The target is ribosomal RNA small subunit methyltransferase E from Alphaproteobacteria, an enzyme that methylates ribosomal RNA. The site of interest is made mostly of loops, bordered by a stretch of helix and a little strand. The binder is a nanobody, whose variable loops are CDR1, CDR2 and CDR3.

Target sequence, which may cover just one domain: MSYKNIPRLYINKALKSDLEILLEVKDTHYLRNVLRLKDKNILRVFNGVDGEWEALILDRFCKKIKCVKKNKEQSFTEGPCLYFSLIKGHNLRWLLEKATELGVKELQPIITDRVNIRSFNYQKAVTHLKESSQVSERLDLPKLYQLKTLKEALLELKNKSQKAIFCNESRNDVYLSNYLTNNFSKKISFIVGPEGGFSDKEIKFIKAQPNIQSVKIHDRILRAETAVVLIISIYKNFLITESKVN

Starting nanobody: QVQLQESGGGLVQAGGSLRLSCAASGRTFERLDMGWFRQAPGKEREFVTAIYGITDYTNYADSVKGRFTISRDNAKNTAYLQMNSLKPEDTAVYYCAGGLGGIEELEEGFAYWGQGTQVTVSS

A model of the two together, with the target as the first chain:
């Protein structure tokens, strides 16, 4: 839970002094019924571009707010891009919430050979990203890309000239933290598989890519969503404690 | 405050080309996701294309793939939409959009909008 007493709401509209904003029904429901706010109550609003603003609720049904003043300048989350295979819905929600809280920058859902689910509900995912951003004091949402096949995703990653780290369970791979000691970069992507792992064909394909480094992350087999938390935590620890990369 | 202004619209014959420009004011252009949406008469506004953040990742609606190209020039604070092989069904008001929300293809990912520029493709 945030240490702040004033609740936060993401609004996909420009924010400026004295601007009045008519809220969508889902937001009025959240303010009224979940947060139990009413007219003359204050909330914090942000949109990922204009910083964080204090806003006044203008009516007892929370239908309209007024931006009063900016309390924080816009900041941008520094963090990794996470390529993740589709997983079961309740585990996906948890993964998205924790990745957001831990400071993931970009989320690329992928389809791999062993996924159980081959479709992706963007509206539900966006809702989870908004909720986690609102409670985690972050001033932006993670980017959420369209679902791609593994091949499409790797081609695009290669075209961006970015290093990617393949999180595999191979006993011959170096540990992630050892790799990052000499190879840390602010432009690293991580690739995590589904509950059933990657197929042999997929592993061969990934390892053939010159911009991809295979690592192991733990001495135990981890669930996909747990692996995501560990990976982002290790990366963020390097980012926070190491201002330079050789 | 980010402000967006489109230009380059007009009348063109089918099979022709147009280049739209979107000039942005403000200091954060290179960090903005820049997108183009269009609205034909009587229809809802639809996603056309976007170029995202520092990585310059691009995405295109299926209806324009291979014909339209998005690019950006950070030195000029301008995004471009090159439209080739235009068809009458491309006739619409084209809107430039900017944001950092990261919600691909959805209007919810974009906080700033231009006023629109008319593109008319005659048969």
């Amino acid at each position: 839970m945030s240490y702040k007493n004033i609740p936060r709401l993401y609004i996909n509209k420009a924010l400026k002094s004295d601007l009045e904003i008519l809220l969508e029904v889902k937001d009025t429901h959240y303010l009224r019924n979940v947060l139990r706010l009413k007219d003359k109550n204050i909330l914090r609003v942000f949109n990922g571009v204009d910083g964080e603003w204090e806003a006044l609720i203008l009516d007892r049904f929370c239908k309209k707010i007024k931006c009063v003043k900016k309390n924080k300048e816009q900041s941008f989350t520094e963090g990794p891009c996470l390529y993740f295979s589709l997983i079961k819905g309740h585990n996906l929600r948890w993964l998205l919430e924790k990745a957001t809280e831990l400071g993931v920058k970009e989320l690329q859902p992928i389809i791999t050979d062993r996924v159980n689910i081959r479709s992706f509900n963007y509206q539900k995912a966006v809702t989870h990203l908004k909720e986690s951003s609102q409670v985690s004091e972050r001033l932006d949402l993670p980017k959420l890309y369209q679902l791609k096949t593994l091949k499409e995703a790797l081609l695009e990653l290669k075209n961006k000239s970015q290093k990617a780290i393949f999180c595999n369970e191979s006993r011959n791979d170096v540990y992630l933290s050892n790799y990052l000691t000499n190879n840390f970069s602010k432009k690293i992507s991580f690739i995590v598989g589904p509950e059933g792992g990657f197929s042999d064909k997929e592993i061969k394909f990934i390892k053939a890519q010159p911009n991809i480094q295979s690592v192991k992350i733990h001495d135990r087999i981890l669930r996909a969503e747990t692996a995501v938390v560990l990976i982002i935590s290790i990366y963020k620890n390097f980012l926070i404690t190491e201002s330079k990369v050789n | 405050q980010v402000q967006l202004q489109e230009s380059g619209g007009g009348l063109v014959q089918a099979g022709g080309s147009l280049r739209l420009s979107c000039a942005a004011s403000g200091r954060t252009f290179e960090r903005l996701d820049m997108g183009w949406f269009r609205q034909a008469p009587g229809k809802e506004r639809e996603f056309v294309t976007a170029i995202y953040g520092i990585t310059d990742y691009t995405n295109y609606a299926d209806s324009v793939k291979g014909r339209f190209t998005i690019s950006r020039d950070n030195a000029k604070n301008t995004a471009y939409l090159q439209m080739n092989s235009l068809k009458p069904e491309d006739t619409a008001v084209y809107y430039c959009a900017g944001g950092l929300g990261g919600i691909e293809e959805l209007e919810e990912g974009f906080a700033y909008w231009g006023q629109g520029t008319q593109v008319t493709v005659s048969s």

Residues are numbered sequentially along each chain, without an antibody numbering scheme. The site's loops include target N12 to K16, N47 to D50, Q74, F76, L141 and K143 to Q146. Target Y122, Q123, V126 and K130 are helical, and Y10 lies in a strand.

Every structure and outcome here comes from a model's prediction, not from a laboratory measurement. Each trial edits the baseline, meaning the best design so far, and is compared with it. The first baseline is the starting nanobody, which the model cannot place on the target with confidence.

## Trial 1: Glutamine at 33

What happens when the binder's CDR1 takes D33->Q? The edit is predicted to impair binding. It replaces a short, negatively charged side chain with a longer, neutral amide. Neither version has a reliable pose, so the loss cannot be traced to a contact. The baseline keeps D33.

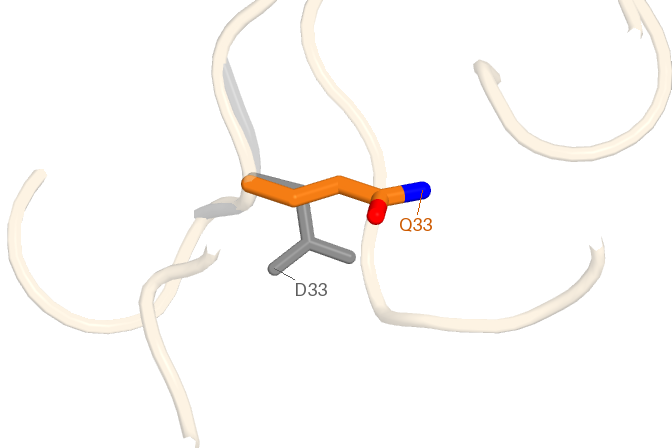
D33->Q, with the old binder laid onto the new pose; close-ups show the old side chain in gray, the new in orange and target residues in blue, though none is near enough to draw here. Throughout, dashed lines are the polar contacts of just the one model drawn; the text counts only contacts that most of the models share.

## Trial 2: Phenylalanine at 103

How does I103->F in CDR3 fare? Predicted affinity is lower. Both residues are hydrophobic, but a flat aromatic ring needs a differently shaped space from a branched aliphatic chain. With the binder's placement uncertain before and after, a poorer fit is only a guess. I103 stays.

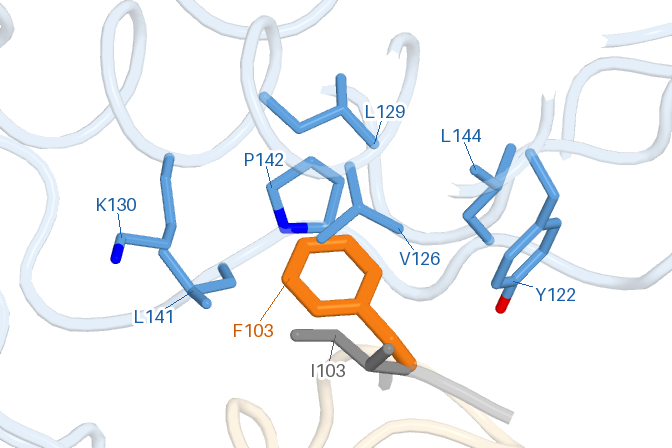
I103->F, with target residues including Y122, V126, L129 and L144.

## Trial 3: Alanine at 33

What if the CDR1 edit is D33->A? The design is less likely to bind, by the model, and is set aside. Again there is no dependable pose to inspect. Glutamine and alanine differ greatly in size, yet both remove the negative charge, which suggests that the charge may matter.

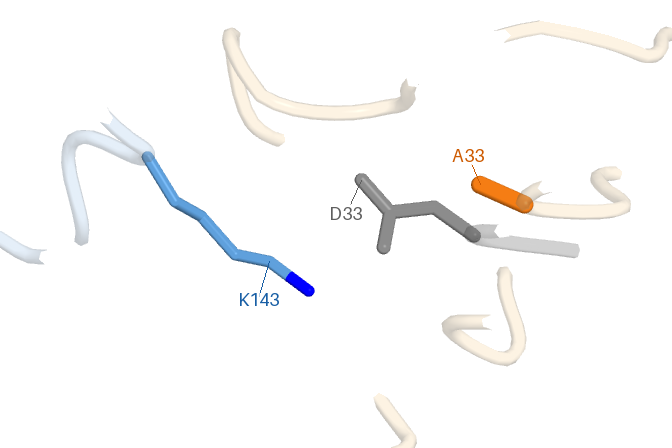
D33->A, with target K143.

## Trial 4: Leucine at 110

What does F110->L do in CDR3? It is expected to reduce affinity. Leucine keeps the position hydrophobic but gives up the aromatic ring. That ring might support the loop's shape, though the model settles on no pose for either design and contacts offer no explanation. F110 is retained.

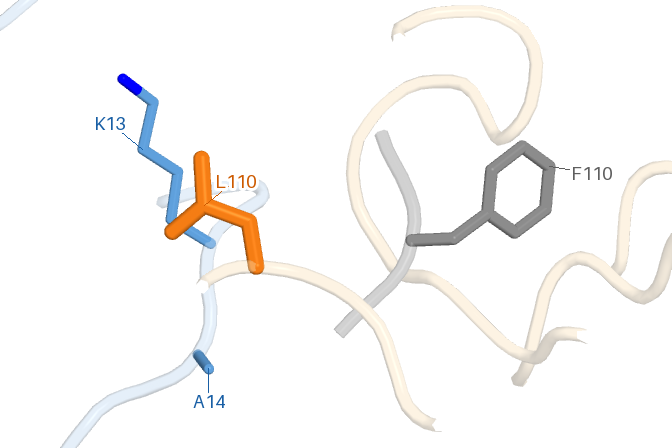
F110->L, with the old binder laid onto the new pose and target K13 and A14 drawn.

## Trial 5: Positions 54 and 106

How do I54->K in CDR2 and L106->I in CDR3 work together? The pair is predicted to impair binding, and neither edit is kept. The first puts a positive charge in place of a hydrophobic group, while the second moves a side-chain branch closer to the backbone. The pose remains uncertain, and either edit could be responsible.

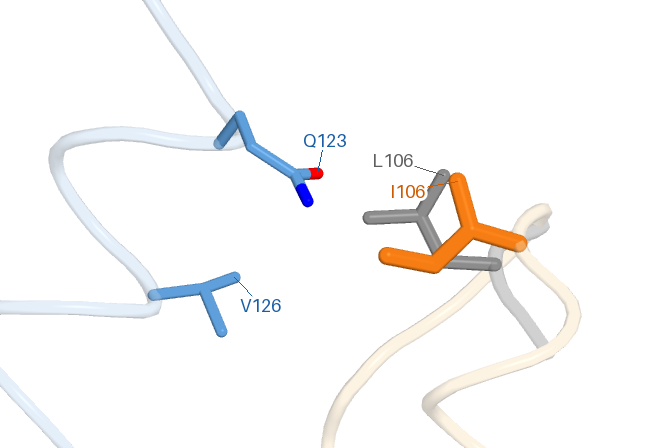
L106->I, with target Q123 and V126.

## Trial 6: Tyrosine at 99

What comes of G99->Y, near the start of CDR3? Predicted affinity falls. Glycine allows backbone shapes that other residues resist, and tyrosine demands much more room. Either difference could disturb the loop, but neither design is placed firmly enough to show a cause. The baseline is unchanged.

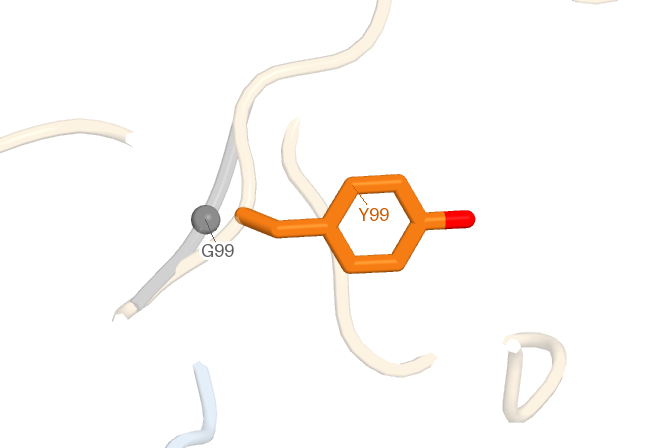
G99->Y, with the old binder laid onto the new pose and no target residue close enough to draw.

## Trial 7: Positions 31 and 52

What is the effect of pairing R31->L in CDR1 with Y52->S in CDR2? By the model, this nanobody is less likely to bind. It loses a positive charge in one loop and an aromatic ring in the other. No trustworthy interface appears with or without the edits, and their effects cannot be separated. Both are dropped.

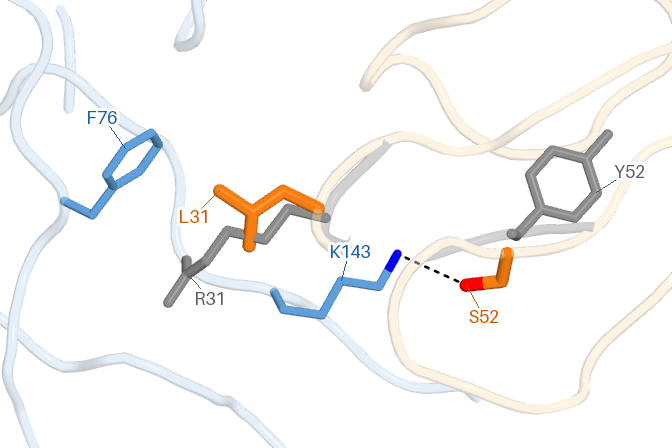
R31->L and Y52->S, with the old binder laid onto the new pose and target F76 and K143 drawn.

## Trial 8: Positions 99 and 101

What if CDR3 takes both G99->E and G101->D? Together they are expected to reduce affinity, so the starting design remains the baseline. Two flexible glycines become acids in a loop already rich in glutamate. Crowded negative charge or lost flexibility could be costly, but there is still no convincing pose against which to check either idea.

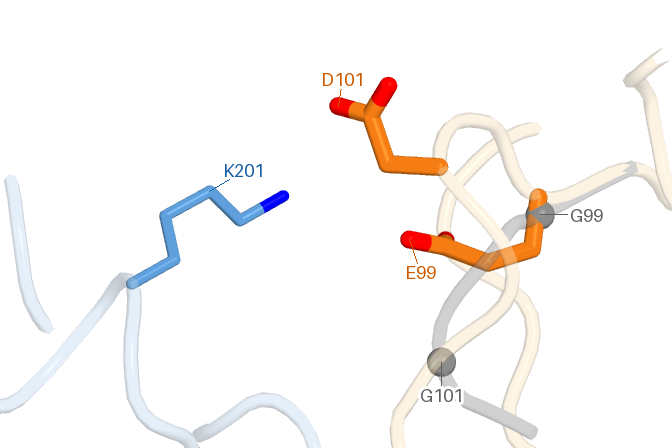
G99->E and G101->D, with the old binder laid onto the new pose and target K201 drawn.

## Trial 9: Leucine at 101

How does the model respond to G101->L alone in CDR3? Predicted affinity is far higher. For the first time the nanobody takes a well-defined position, with L101 resting against target N12 and V126.

Glycine has no side chain to offer here, whereas leucine can cover the nonpolar V126 on the helix while also reaching the N12 loop. This probably anchors CDR3. The aspartate in trial 8 would suit such a spot poorly, although it was never tried alone. The design with L101 becomes the baseline.

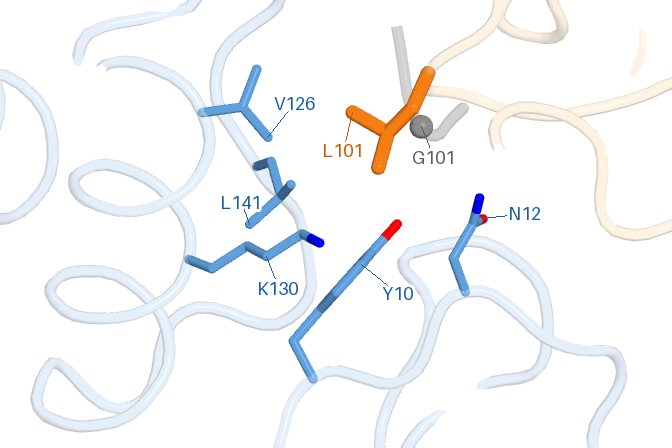
G101->L, with the old binder laid onto the new pose and target Y10, N12, V126, K130 and L141 drawn.

## Trial 10: Positions 57 and 112

What follows from Y57->L in CDR2 together with Y112->S in CDR3? The combination is predicted to impair binding severely, and the model can no longer place the binder with confidence.

In the baseline, binder Y57 only grazes target E156. Binder Y112 does much more, lying against target A14, V49 and D50 and hydrogen bonding to N47 and D50. Serine keeps a hydroxyl but lacks the ring's reach and surface. Losing Y112 is therefore the likelier cause, though this paired trial cannot prove it. Neither edit is kept.

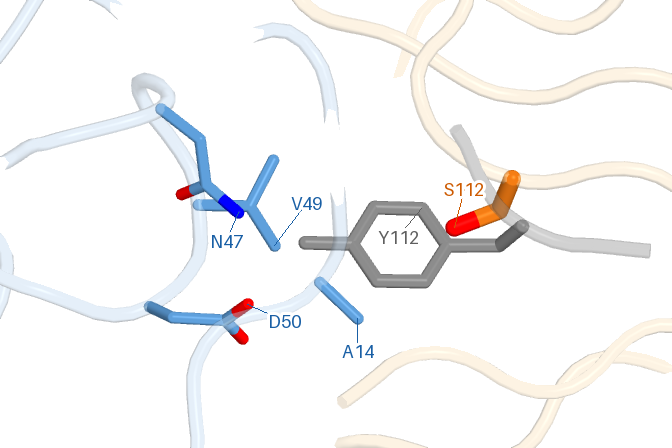
Y112->S, with target A14, N47, V49 and D50.

## Trial 11: Tyrosine at 103

Where does I103->Y in CDR3 lead? The design is far less likely to bind, by the model. Binder I103 nestles against target Y122, Y145 and Q146, and its backbone hydrogen bonds to Q146. Tyrosine keeps only the contact with Y122.

The losses spread: binder I54 leaves target K143, L101 leaves V126, and E104 leaves Y122. The larger ring seems to push the binder out of its fit, a reading consistent with phenylalanine's result in trial 2. The baseline keeps isoleucine.

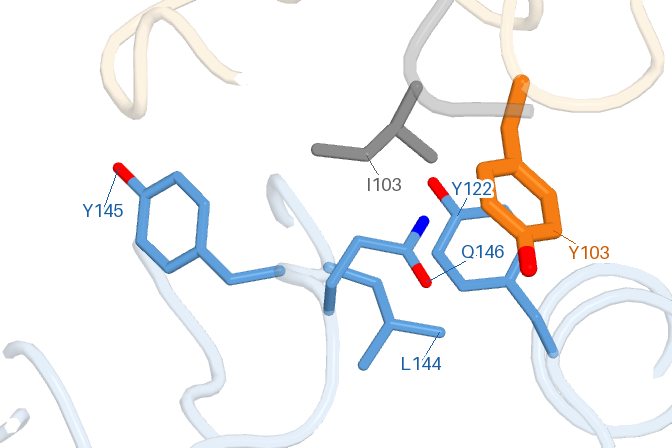
I103->Y, with target Y122, L144, Y145 and Q146.

## Trial 12: Methionine at 111

What does A111->M bring to CDR3? It is expected to enhance affinity. Alanine touches only target K13, while methionine holds that contact and extends to N12, N47 and V49.

Its long, flexible, nonpolar side chain plausibly fills space between these target loops. A backbone hydrogen bond between binder T55 and target K160 disappears, but the added packing appears to outweigh it. M111 joins L101 in the baseline.

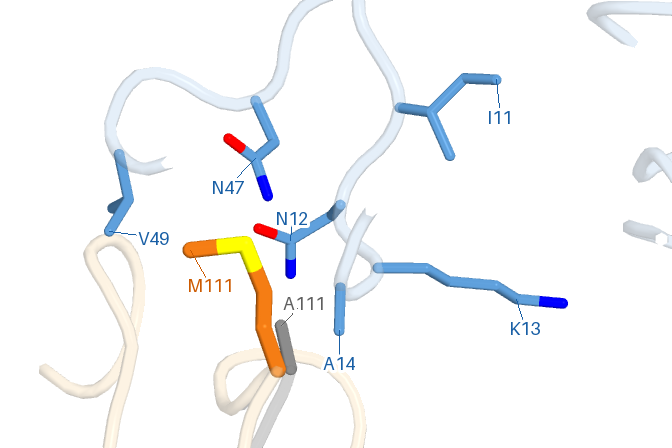
A111->M, with target residues including N12, K13, N47 and V49.

## Trial 13: Asparagine at 33

How does the current baseline respond to D33->N in CDR1? Predicted affinity drops sharply. Binder D33 forms a salt bridge with target K143. Asparagine is nearly the same shape but uncharged, and makes only a hydrogen bond to that lysine.

CDR3 shifts as well. Binder G102 gains backbone hydrogen bonds to target Y122 and Q146, but I103 loses its packing against Y145 and Q146, and E104 slips off Y122. Since glutamine, alanine and asparagine all fare worse than aspartate, the negative charge is probably what counts. D33 stays.

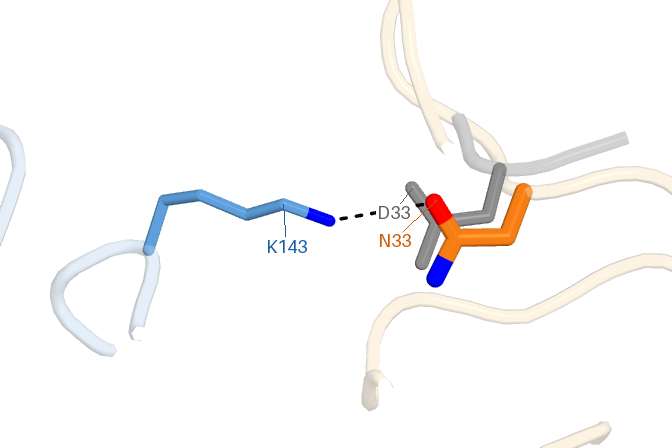
D33->N, with target K143.

## Trial 14: Positions 32 and 55

What happens with L32->Y in CDR1 plus T55->V in CDR2? The pair is expected to reduce affinity greatly, and the pose becomes unreliable. Beforehand, binder L32 just brushes target V49, while T55 sits against target Y145.

Tyrosine adds bulk that might crowd CDR1. Valine is about the size of threonine but has no hydroxyl. The contacts do not reveal which change does the damage, and both are discarded.

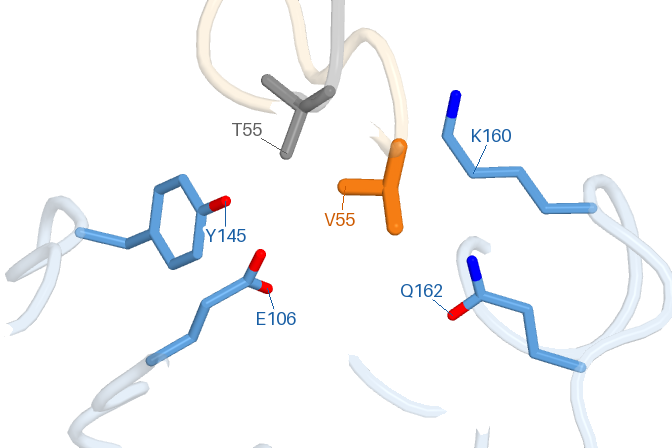
T55->V, with target E106, Y145, K160 and Q162.

## Trial 15: Positions 28 and 57

What about T28->Y in CDR1 combined with Y57->L in CDR2? These edits are predicted to improve binding. Binder T28 contacts target F76, and Y28 reaches both F76 and Q74. A broad aromatic ring is a natural partner for phenylalanine and can also lie against glutamine.

Binder Y57, which in this baseline packs against and hydrogen bonds to target E156, gives way to a leucine with no lasting target contact. The contacts point to Y28 as the source of the gain, but neither edit is tested alone. Leucine is evidently tolerated at 57 here, which strengthens the suspicion about Y112->S in trial 10. Both edits enter the baseline.

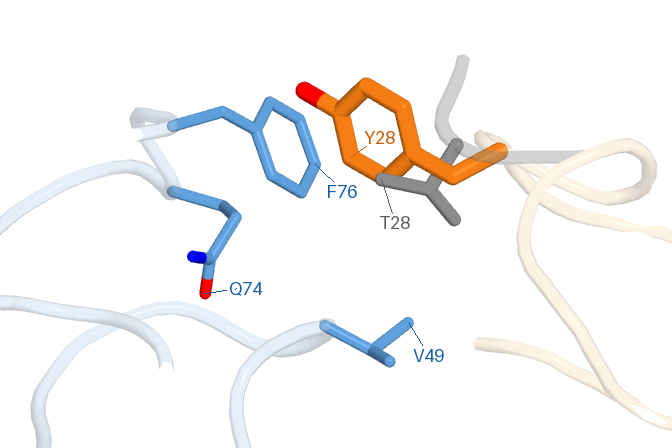
T28->Y, with target V49, Q74 and F76.

## Trial 16: Positions 103 and 109

How does CDR3 fare with I103->Y and G109->Y together? The model rates this design less likely to bind. Y103 touches target Y122 and Q146, but lacks isoleucine's packing against Y145 and its backbone hydrogen bond to Q146.

Binder G109 makes a backbone hydrogen bond to target N12, whereas Y109 merely skims N12 and Q123. Binder E104 also loses contact with target Q123. Both rings may be too bulky for the loop's close approach. I103->Y is unfavorable alone in trial 11, while the separate effect of G109->Y is unknown. Neither is carried forward.

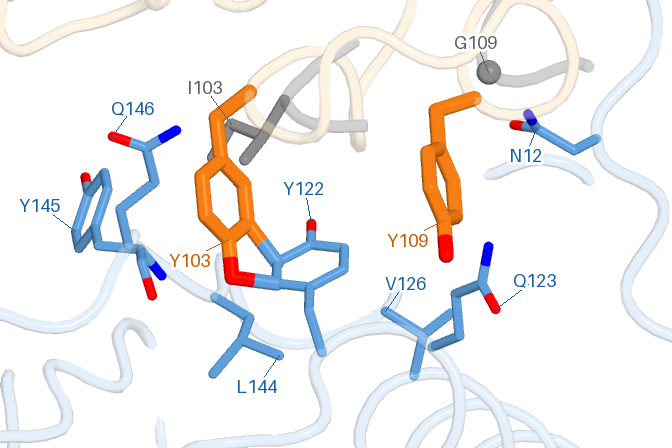
I103->Y and G109->Y, with target residues including N12, Y122, Q123, Y145 and Q146.

## The resulting design

Which design is best overall? It is the one from trial 15, carrying T28->Y, Y57->L, G101->L and A111->M. Its predicted affinity is far higher than that of the starting nanobody, and its interface is modelled with confidence.

Final nanobody: QVQLQESGGGLVQAGGSLRLSCAASGRYFERLDMGWFRQAPGKEREFVTAIYGITDLTNYADSVKGRFTISRDNAKNTAYLQMNSLKPEDTAVYYCAGGLLGIEELEEGFMYWGQGTQVTVSS

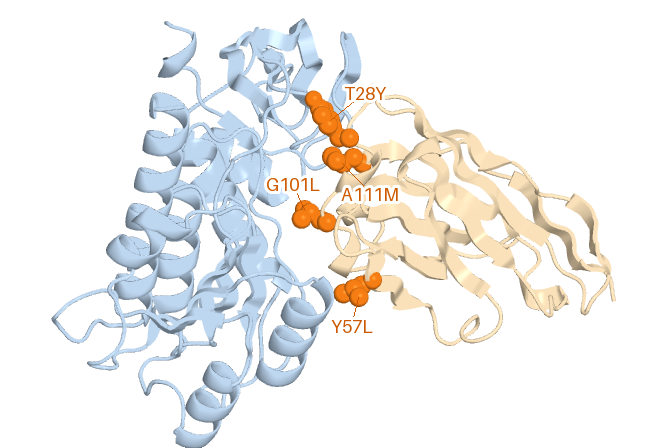
The whole final complex, with the target in pale blue, the binder in pale orange and side chains that differ from the start as orange spheres.

## What the target wants

What do the predictions favor? Above all, they favor a CDR3 with well-fitted nonpolar side chains: leucine at binder 101 against target N12 and V126, isoleucine at 103 against Y122, Y145 and Q146, and methionine at 111 against N12, K13 and N47. Tyrosine at binder 112 supplies both packing and hydrogen bonds around target A14, N47, V49 and D50. Binder L100 adds packing on target G48 and V49, and E104 on Y122 and Q123. Backbone hydrogen bonds tie the loop down, from binder L100 to target K143, I103 to Q146, and E108 and G109 to N12.

Outside CDR3, the predictions favor aspartate at binder 33, opposite target K143. Tyrosine at binder 28 appears to suit target Q74 and F76, with binder R31 also against F76. Binder T55 on target Y145 and framework Q1 on target K16 complete the interface, while position 57 need not touch the target.

The predictions argue against neutralizing D33, putting an aromatic ring at 103 or replacing G99 with tyrosine. On the weaker evidence of paired edits, they also discourage shrinking Y112 or enlarging G109. Extra bulk is favored where it seems to fill open space, and disfavored where the loop already fits closely.